# Side-chain substitutions in a nanobody against a VOC domain-containing protein

The target is a VOC domain-containing protein from Bacillales.

Target sequence: MKDKLLRVGTIYIPVTNIELSSEWYVNKLGSELSYKDEDKAILNFANQSFFLVKSQINQSLNFYDFCGEERFSLTFEVNGLNALESIHNDFIKKEIKVGEIENRGHTGKNFVFYDLDGNKFDIWSELSPIFKEKYLISQ

Starting nanobody, numbered sequentially along its chain: QLQLVESGGGLVQAGGSLRLSCTASGSTYQMGWFRQGPGKEREFVAVINPKGGIIYYVDSVKGRFTISRDNAKNTLYLQMNSLKSEDTAVYYCAALDLSTGDAEFYWGKGTRVTVSS

Structure prediction before any mutation:
């Protein structure tokens, strides 16, 4: 057997204000805050560790694709179309900036949302095969 | 150095309205309002991203306060409706300086709001 990369251990998110962004992620996304200081915060949500890192303005996880369109780097999964619609409505009530629920030419539907600094994230109504198997077992 | 000047504070009866303004001496990135009530620490009220579509309020003011900005005038606003005695505080404007890229808030001197019952 050969050694290999096992998983993504943590994901870094640039933010301009650690206090405001930590509060936002906890209150809006239900994140668990495990550490915070003036330059960083460690959050857990969506079965993943996230590091908020104090950054200069105009920084984000977003990139521009071949056509010049601004793209997200991460997709979160939810379990089915009903969950997607429920979360979309919840985000609207919480005044999170969201896009419309879209059909993108594959199974399920998606919408995007933005954090306080404009980091763009995607949500998909389907579970990837590996996670779906794990999720069903742990129920 | 970025300068912020608040105005519009005053004495108002409960249930009344006030509109606060904050004029910046230069281009700003994110702007917001904080407040400090008697014997309390400064607390967050509202923030607005320069793109105008990303706004965040503290729960206690949702539905009553509206933050907005006029980028052409370098001016931030806070429309405060249905005011309560608990809203009595010195209100501070805060902003990130776009020209430096510095992620440290610059602060105004504050404007006092007193809500009488």
């Amino acid at each position: 057997m050969k050694d290999k990369l096992l998983r993504v251990g943590t994901i870094y998110i640039p933010v301009t204000n650690i206090e405001l962004s930590s509060e936002w992620y906890v209150n809006k996304l239900g994140s668990e805050l495990s550490y915070k200081d003036e330059d960083k915060a460690i959050l857990n949500f969506a079965n993943q560790s996230f590091f908020l890192v104090k950054s200069q303005i105009n920084q984000s996880l977003n990139f521009y694709d071949f056509c010049g369109e601004e793209r997200f780097s991460l997709t979160f999964e939810v379990n089915g179309l009903n969950a997607l619609e429920s979360i979309h409505n919840d985000f609207i009530k919480k005044e999170i900036k969201v896009g419309e629920i879209e059909n993108r030419g594959h199974t399920g539907k998606n919408f995007v949302f933005y954090d306080l600094d404009g980091n763009k994230f995607d949500i998909w109504s389907e579970l990837s095969p590996i996670f779906k198997e794990k999720y069903l077992i742990s129920q | 150095q970025l300068q912020l000047v608040e105005s519009g504070g005053g004495l108002v009866q409960a249930g009344g309205s006030l509109r606060l303004s904050c004029t910046a001496s230069g281009s700003t990135y994110q702007m917001g309002w904080f407040r400090q009530g008697p014997g309390k620490e400064r607390e967050f009220v509202a923030v607005i991203n320069p793109k105008g579509g990303i706004i965040y309020y503290v729960d206690s003011v949702k539905g009553r306060f509206t933050i907005s900005r006029d980028n052409a005038k370098n001016t931030l606003y806070l429309q405060m409706n249905s005011l309560k005695s608990e809203d009595t505080a010195v209100y501070y404007c805060a902003a990130l300086d776009l020209s430096t890229g510095d992620a440290e808030f610059y602060w105004g001197k504050g404007t006092r709001v007193t809500v009488s019952s």

All structures and changes in binding described here are computed predictions, not measurements.

## Trial 1

What does Y29L do at a position where the binder's tyrosine rests against target residues I57 and N58?

The variant is predicted to bind more weakly, so the starting design remains the incumbent, the best so far. No reliable bound structure emerges. Leucine is hydrophobic, but it may cover this target loop less well than tyrosine does.

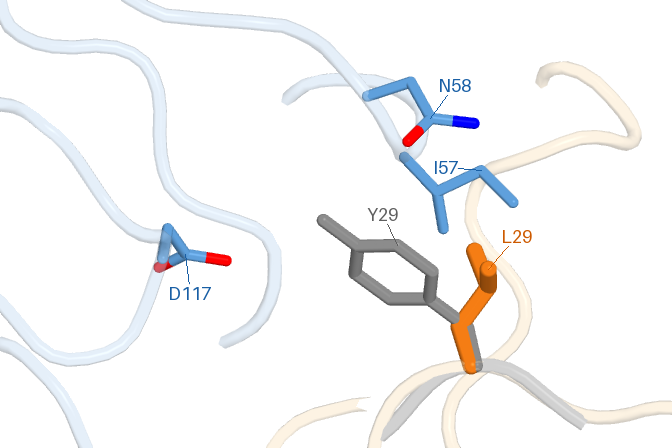
Y29L overlaid on the earlier design's pose near target I57 and N58, with the old side chain gray, the new one orange and target residues blue. Dashes in these pictures mark polar contacts in a single prediction; a bond that most other predictions lack is treated as absent in the text.

## Trial 2

Binder L96 touches target T16, and binder E104 forms a salt bridge with target K54. How do L96W and E104Y fare together?

The pair ranks lower than the incumbent, and its placement on the target is uncertain. Tyrosine cannot supply the negative charge that paired with K54, and tryptophan may crowd T16. Either could be responsible.

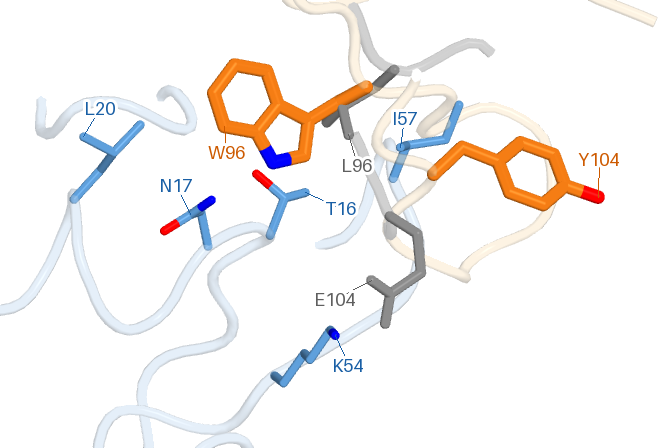
L96W and E104Y superimposed on the earlier design's pose, with target T16, K54 and I57.

## Trial 3

What if Y29I puts isoleucine in place of the binder tyrosine that meets target I57 and N58?

Predicted affinity is lower than the incumbent's, with no dependable pose to inspect. Two aliphatic replacements have now fallen short, which suggests that hydrophobicity alone is not enough here.

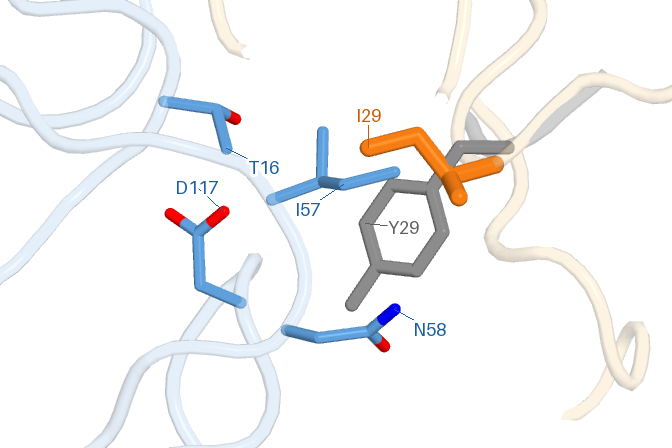
Y29I laid over the earlier design's pose, beside target I57 and N58.

## Trial 4

Binder Q30 grazes target T16 and L116, while binder L98 lies against target I57. What follows from Q30L with L98A?

This variant is predicted to bind more tightly and becomes the incumbent, so both substitutions carry forward. L30 has the same glancing contacts as the glutamine, A98 only brushes I57, and binder N49 loses its hydrogen bond to the backbone of target L116. These contacts do not explain the gain, and neither substitution can be credited alone.

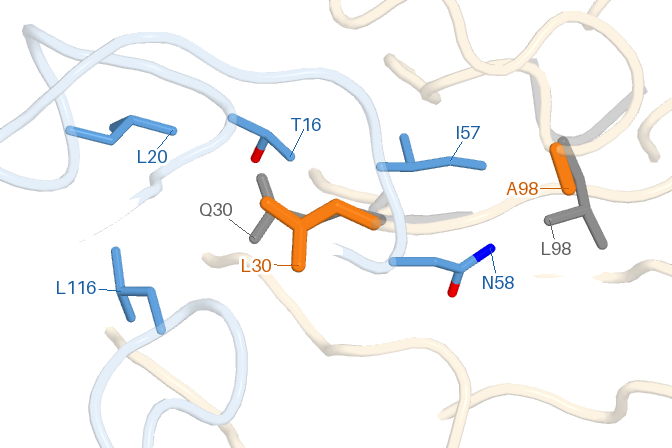
Q30L and L98A with target T16, I57 and L116.

## Trial 5

In the incumbent, G101 shares a backbone-to-backbone hydrogen bond with target I57, and F105 contacts target N17 and L20. How does the binder respond to G101S plus F105L?

The combination is predicted to impair binding. S101 touches and hydrogen-bonds to target Q56 in place of the I57 bond, while L105 just reaches N17. Binder F34 also parts from target L20, binder L96 from target I57, and binder E104 from its salt bridge with target K54. The new bond probably cannot offset such widespread loosening.

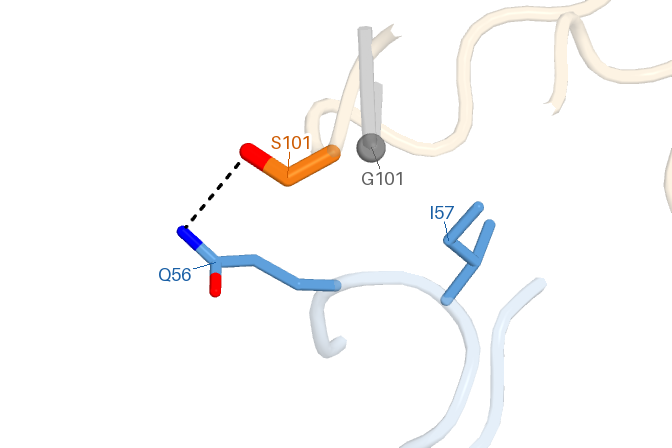
G101S next to target Q56 and I57.

## Trial 6

Binder Y56 nestles against target W24, K28 and L116. What is the effect of Y56E?

Predicted affinity is far lower than the incumbent's, and the complex cannot be modelled with confidence. Glutamate could in principle pair with K28, but it likely makes a poor substitute for an aromatic ring against the nonpolar surfaces of W24 and L116.

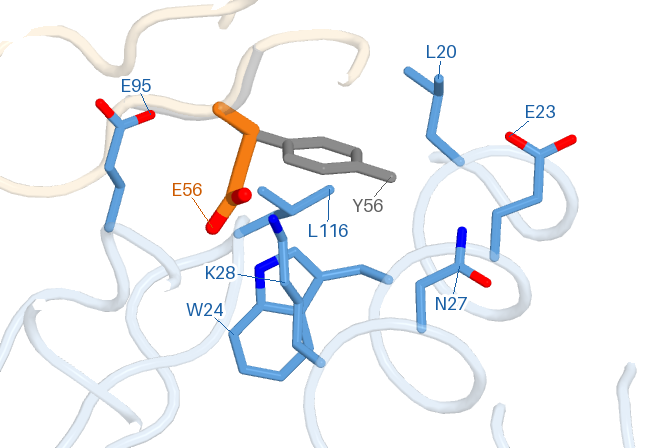
Y56E placed on the earlier design's pose among target W24, K28 and L116.

## Trial 7

How does Y29L fare in the present incumbent, where the tyrosine leans on target I57?

It ranks far lower and yields no trustworthy pose. The same substitution has now lost ground in two backgrounds, strengthening the inference that tyrosine's size, ring or hydroxyl matters at this position.

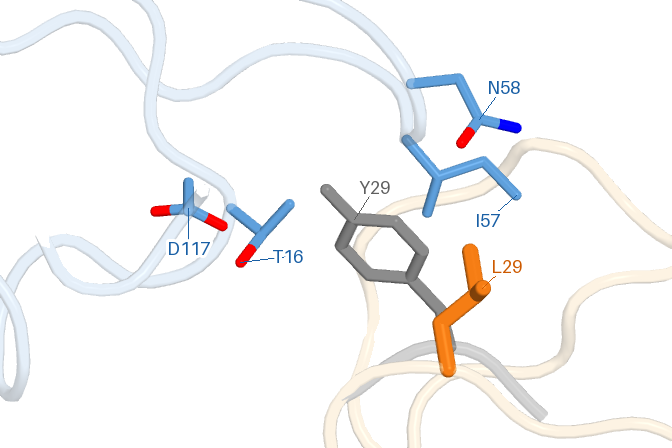
Y29L in the vicinity of target T16, I57 and N58.

## Trial 8

The methyl group of binder A103 sits against target T16. What happens with A103Q?

The variant is predicted to bind much more weakly than the incumbent. Its contacts cannot be assigned reliably, but a plausible reading is that alanine occupies a tight space with no room for a long, polar glutamine.

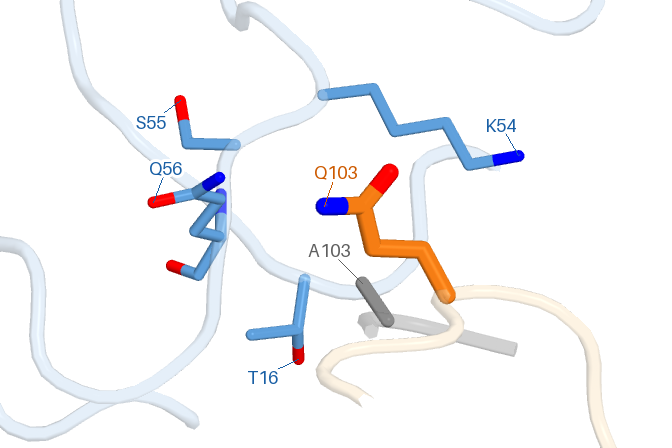
A103Q with target T16, K54, S55 and Q56.

## Trial 9

Binder N49 skims target L116, and binder G101 has its backbone bond to target I57. Where do N49V and G101Q leave the design?

They leave it ranked lower than the incumbent. V49 still makes only marginal contact with L116. Q101 exchanges the I57 bond for packing and a hydrogen bond with target Q56, and the backbone of binder G52 gains a hydrogen bond to target K97. Losing the I57 bond may outweigh these additions, although the effect of N49V cannot be separated out.

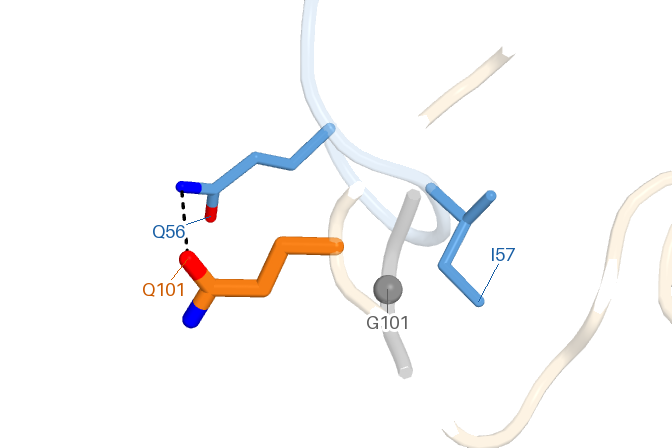
G101Q alongside target Q56 and I57.

## Trial 10

What comes of combining I54H and A103W, given that binder I54 contacts target K97 and L116 and binder A103 meets target T16?

The pair is predicted to impair binding severely relative to the incumbent, and no convincing pose is found. A clash from tryptophan would agree with the A103Q result, but the more polar histidine may also suit L116 less well than isoleucine.

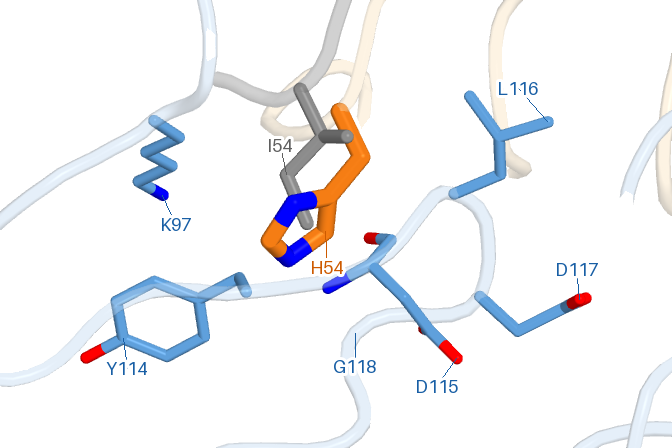
I54H near target K97, Y114 and L116.

## Trial 11

What does F105L do by itself, replacing the binder ring that lies on target N17 and L20?

Predicted affinity is lower than the incumbent's. L105 keeps only a faint contact with N17, and binder L96 loses target I57, although binder V47 now reaches target L116. This substitution is thus unfavorable even without G101S, probably because leucine does not cover L20 as phenylalanine does.

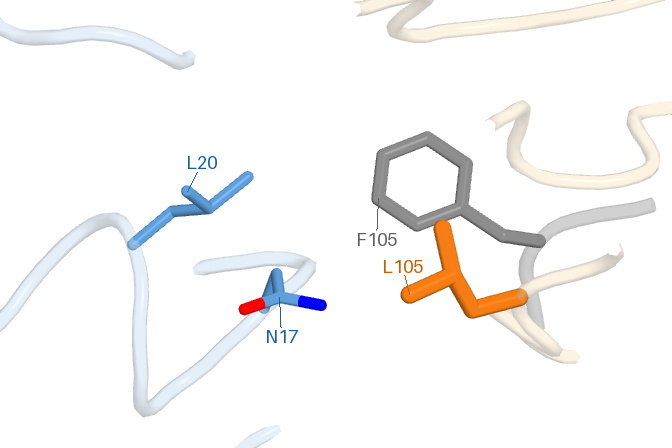
F105L beside target N17 and L20.

## Trial 12

Binder I54 rests on target K97 and L116, and binder G101 bonds to the backbone of target I57. How does I54V with G101D compare with the incumbent?

It is predicted to bind more weakly. V54 retains both neighbors, whereas D101 lies against target Q56 and lacks the I57 bond. All three replacements for G101 lose that bond and rank lower, which points to a preference for glycine, though each came with a second substitution.

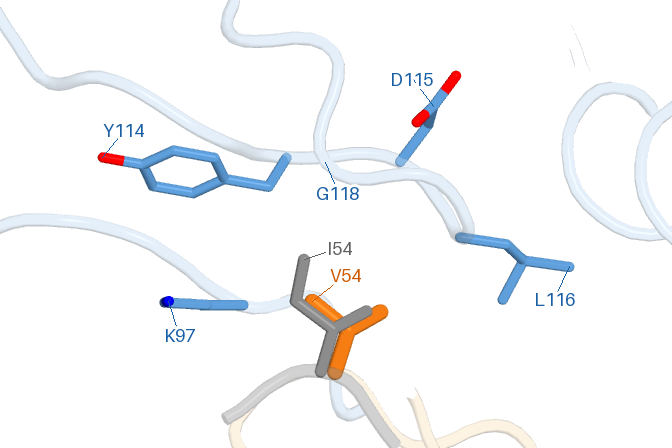
I54V with target K97 and L116.

## Trial 13

Binder Y29 touches target I57, and binder L96 touches both target T16 and I57. What if Y29F and L96F put phenylalanine at each position?

The design ranks far lower than the incumbent, with no well-defined binding mode. Keeping a ring at position 29 is not sufficient in this pair. The missing hydroxyl may matter, or the larger residue at 96 may not fit, as suspected for L96W.

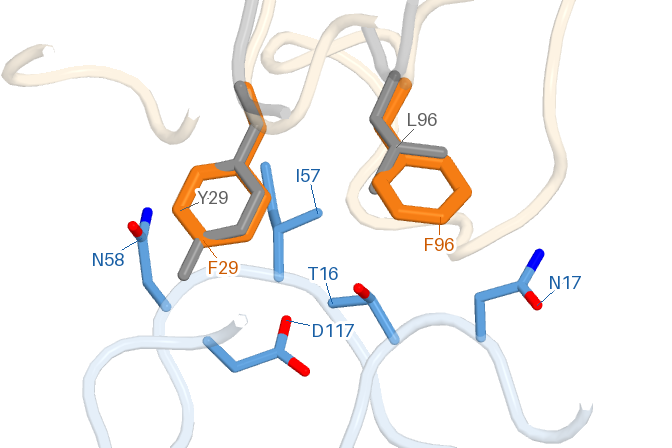
Y29F and L96F near target T16, I57 and N58.

## Trial 14

What results from L30T together with Y56E, where binder L30 lightly touches target T16 and L116 and binder Y56 lies against target W24, K28 and L116?

Predicted affinity falls far below the incumbent's, and the bound arrangement is unresolved. Y56E alone already gave a large drop, so loss of that tyrosine is the likely cause. Little can be concluded about L30T.

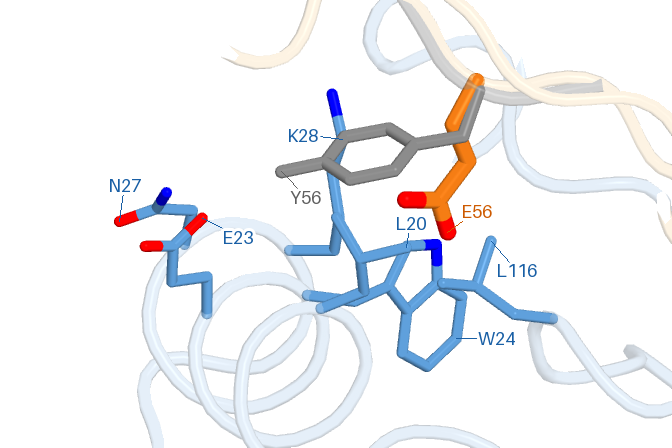
Y56E overlaid on the earlier design's pose, with target W24, K28 and L116.

## Trial 15

Binder G53 makes only fleeting contact with target K97. What does G53D change?

The variant is predicted to bind much more tightly and becomes the incumbent, adding G53D to Q30L and L98A. D53 both presses against K97 and forms a salt bridge with it. The gain most likely comes from placing a negative charge beside the positive lysine, where glycine had no side chain to offer.

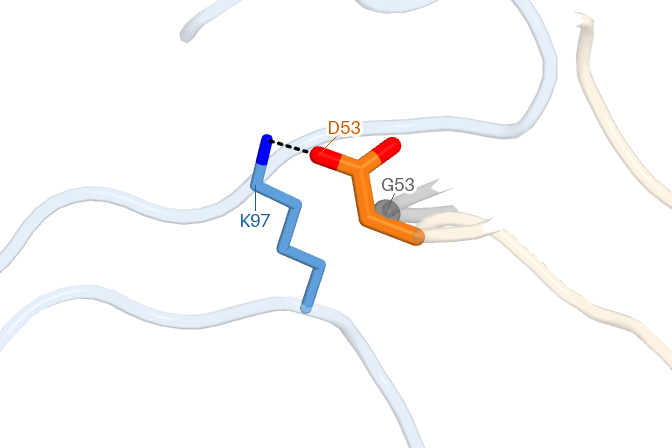
G53D next to target K97.

## Trial 16

Binder V47 has no consistent contact with the target. How does V47F affect the design?

It ranks far lower than the new incumbent. F47 reaches target L116, but binder Y56 loses its contact with target E23 and its hydrogen bond to target N27. The added ring may push Y56 away from its place on the helix, costing more than the new contact provides.

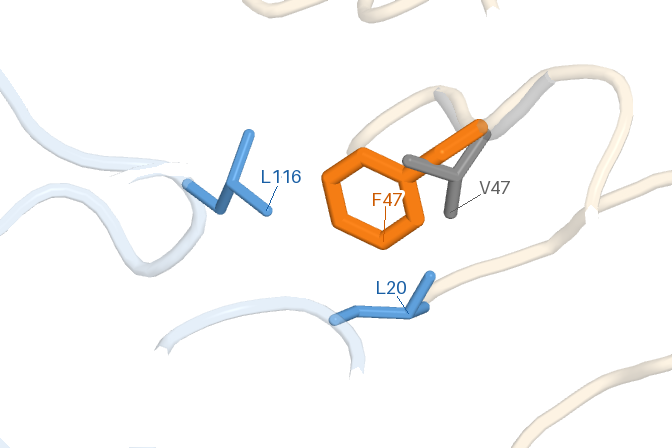
V47F with target L20 and L116.

## Trial 17

Binder D53 is salt-bridged to target K97, and binder A103 abuts target T16. What do D53W and A103S do together?

They are predicted to impair binding relative to the incumbent. W53 lies against target K97 and Y114 without a salt bridge. S103 keeps the T16 contact and hydrogen-bonds to the backbone of target S55, while binder Y29 gains a hydrogen bond to the backbone of target N58. These additions apparently do not make up for the lost charge pair.

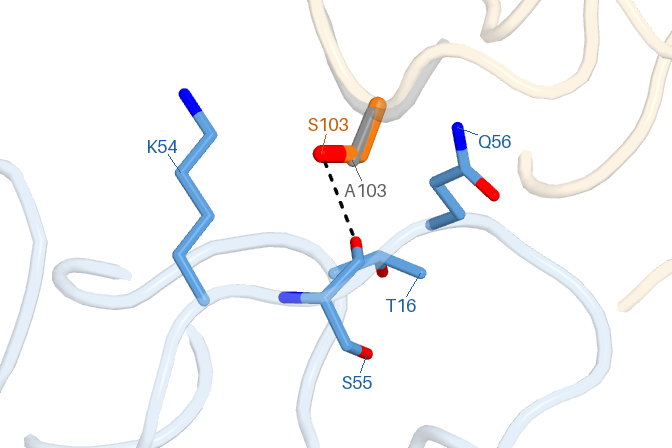
A103S beside target T16 and S55.

## Trial 18

And what does D53W do alone, replacing the binder aspartate that pairs with target K97?

It ranks lower than the incumbent. W53 again touches target K97 and Y114, and binder Y29 again bonds to the backbone of target N58. The charge pair therefore seems worth more than a broader contact surface. Because D53W is enough to lower the rank, the effect of A103S remains open.

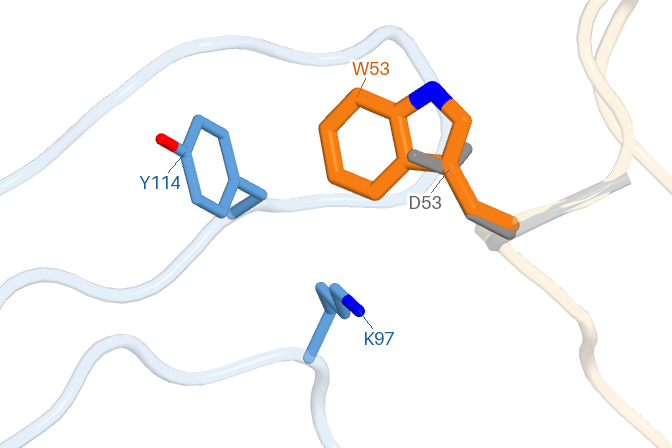
D53W with target K97 and Y114.

## The best design

The highest-ranked design carries Q30L, G53D and L98A. It is predicted to bind much more tightly than the starting nanobody, and its interface is modelled with confidence.

Final sequence: QLQLVESGGGLVQAGGSLRLSCTASGSTYLMGWFRQGPGKEREFVAVINPKGDIIYYVDSVKGRFTISRDNAKNTLYLQMNSLKSEDTAVYYCAALDASTGDAEFYWGKGTRVTVSS

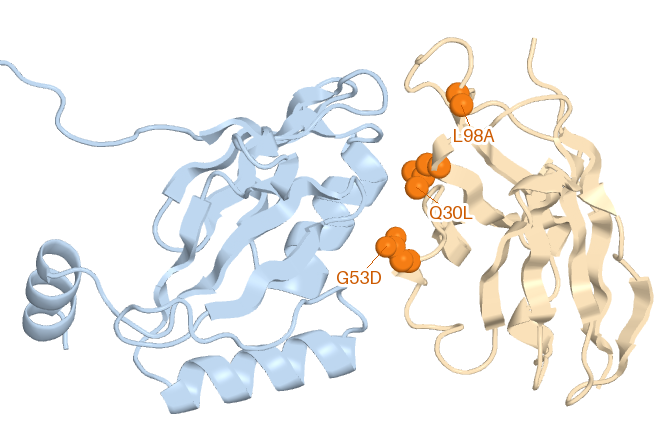
The whole final complex, with the target pale blue, the binder pale orange and the side chains that differ from the start as orange spheres.

## What does this target want from a binder?

The predictions favor aspartate at binder position 53 to pair with target K97, the only single substitution that raised the rank. They also favor three aromatic binder residues: Y29 against the target's I57 and N58 loop, F105 on target L20, and Y56 among target E23, W24, K28 and L116, with a hydrogen bond to N27.

Around these, the modelled interface uses binder F44 on target L20, I54 on target K97 and L116, L96 on target T16 and I57, and a small residue, A103, on target T16. Glycine appears preferable at binder position 101, where the backbone bonds to target I57. The evidence for positions 54, 96 and 101 comes only from paired substitutions, and L30 and A98 are likewise supported only as a pair.

The predictions argue against aliphatic replacements for binder Y29 or F105, glutamate at 56, tryptophan in place of D53, and bulky side chains at 47 or 103. Several variants gain contacts yet rank lower, so the favored approach is to add an interaction where it leaves the existing ones intact.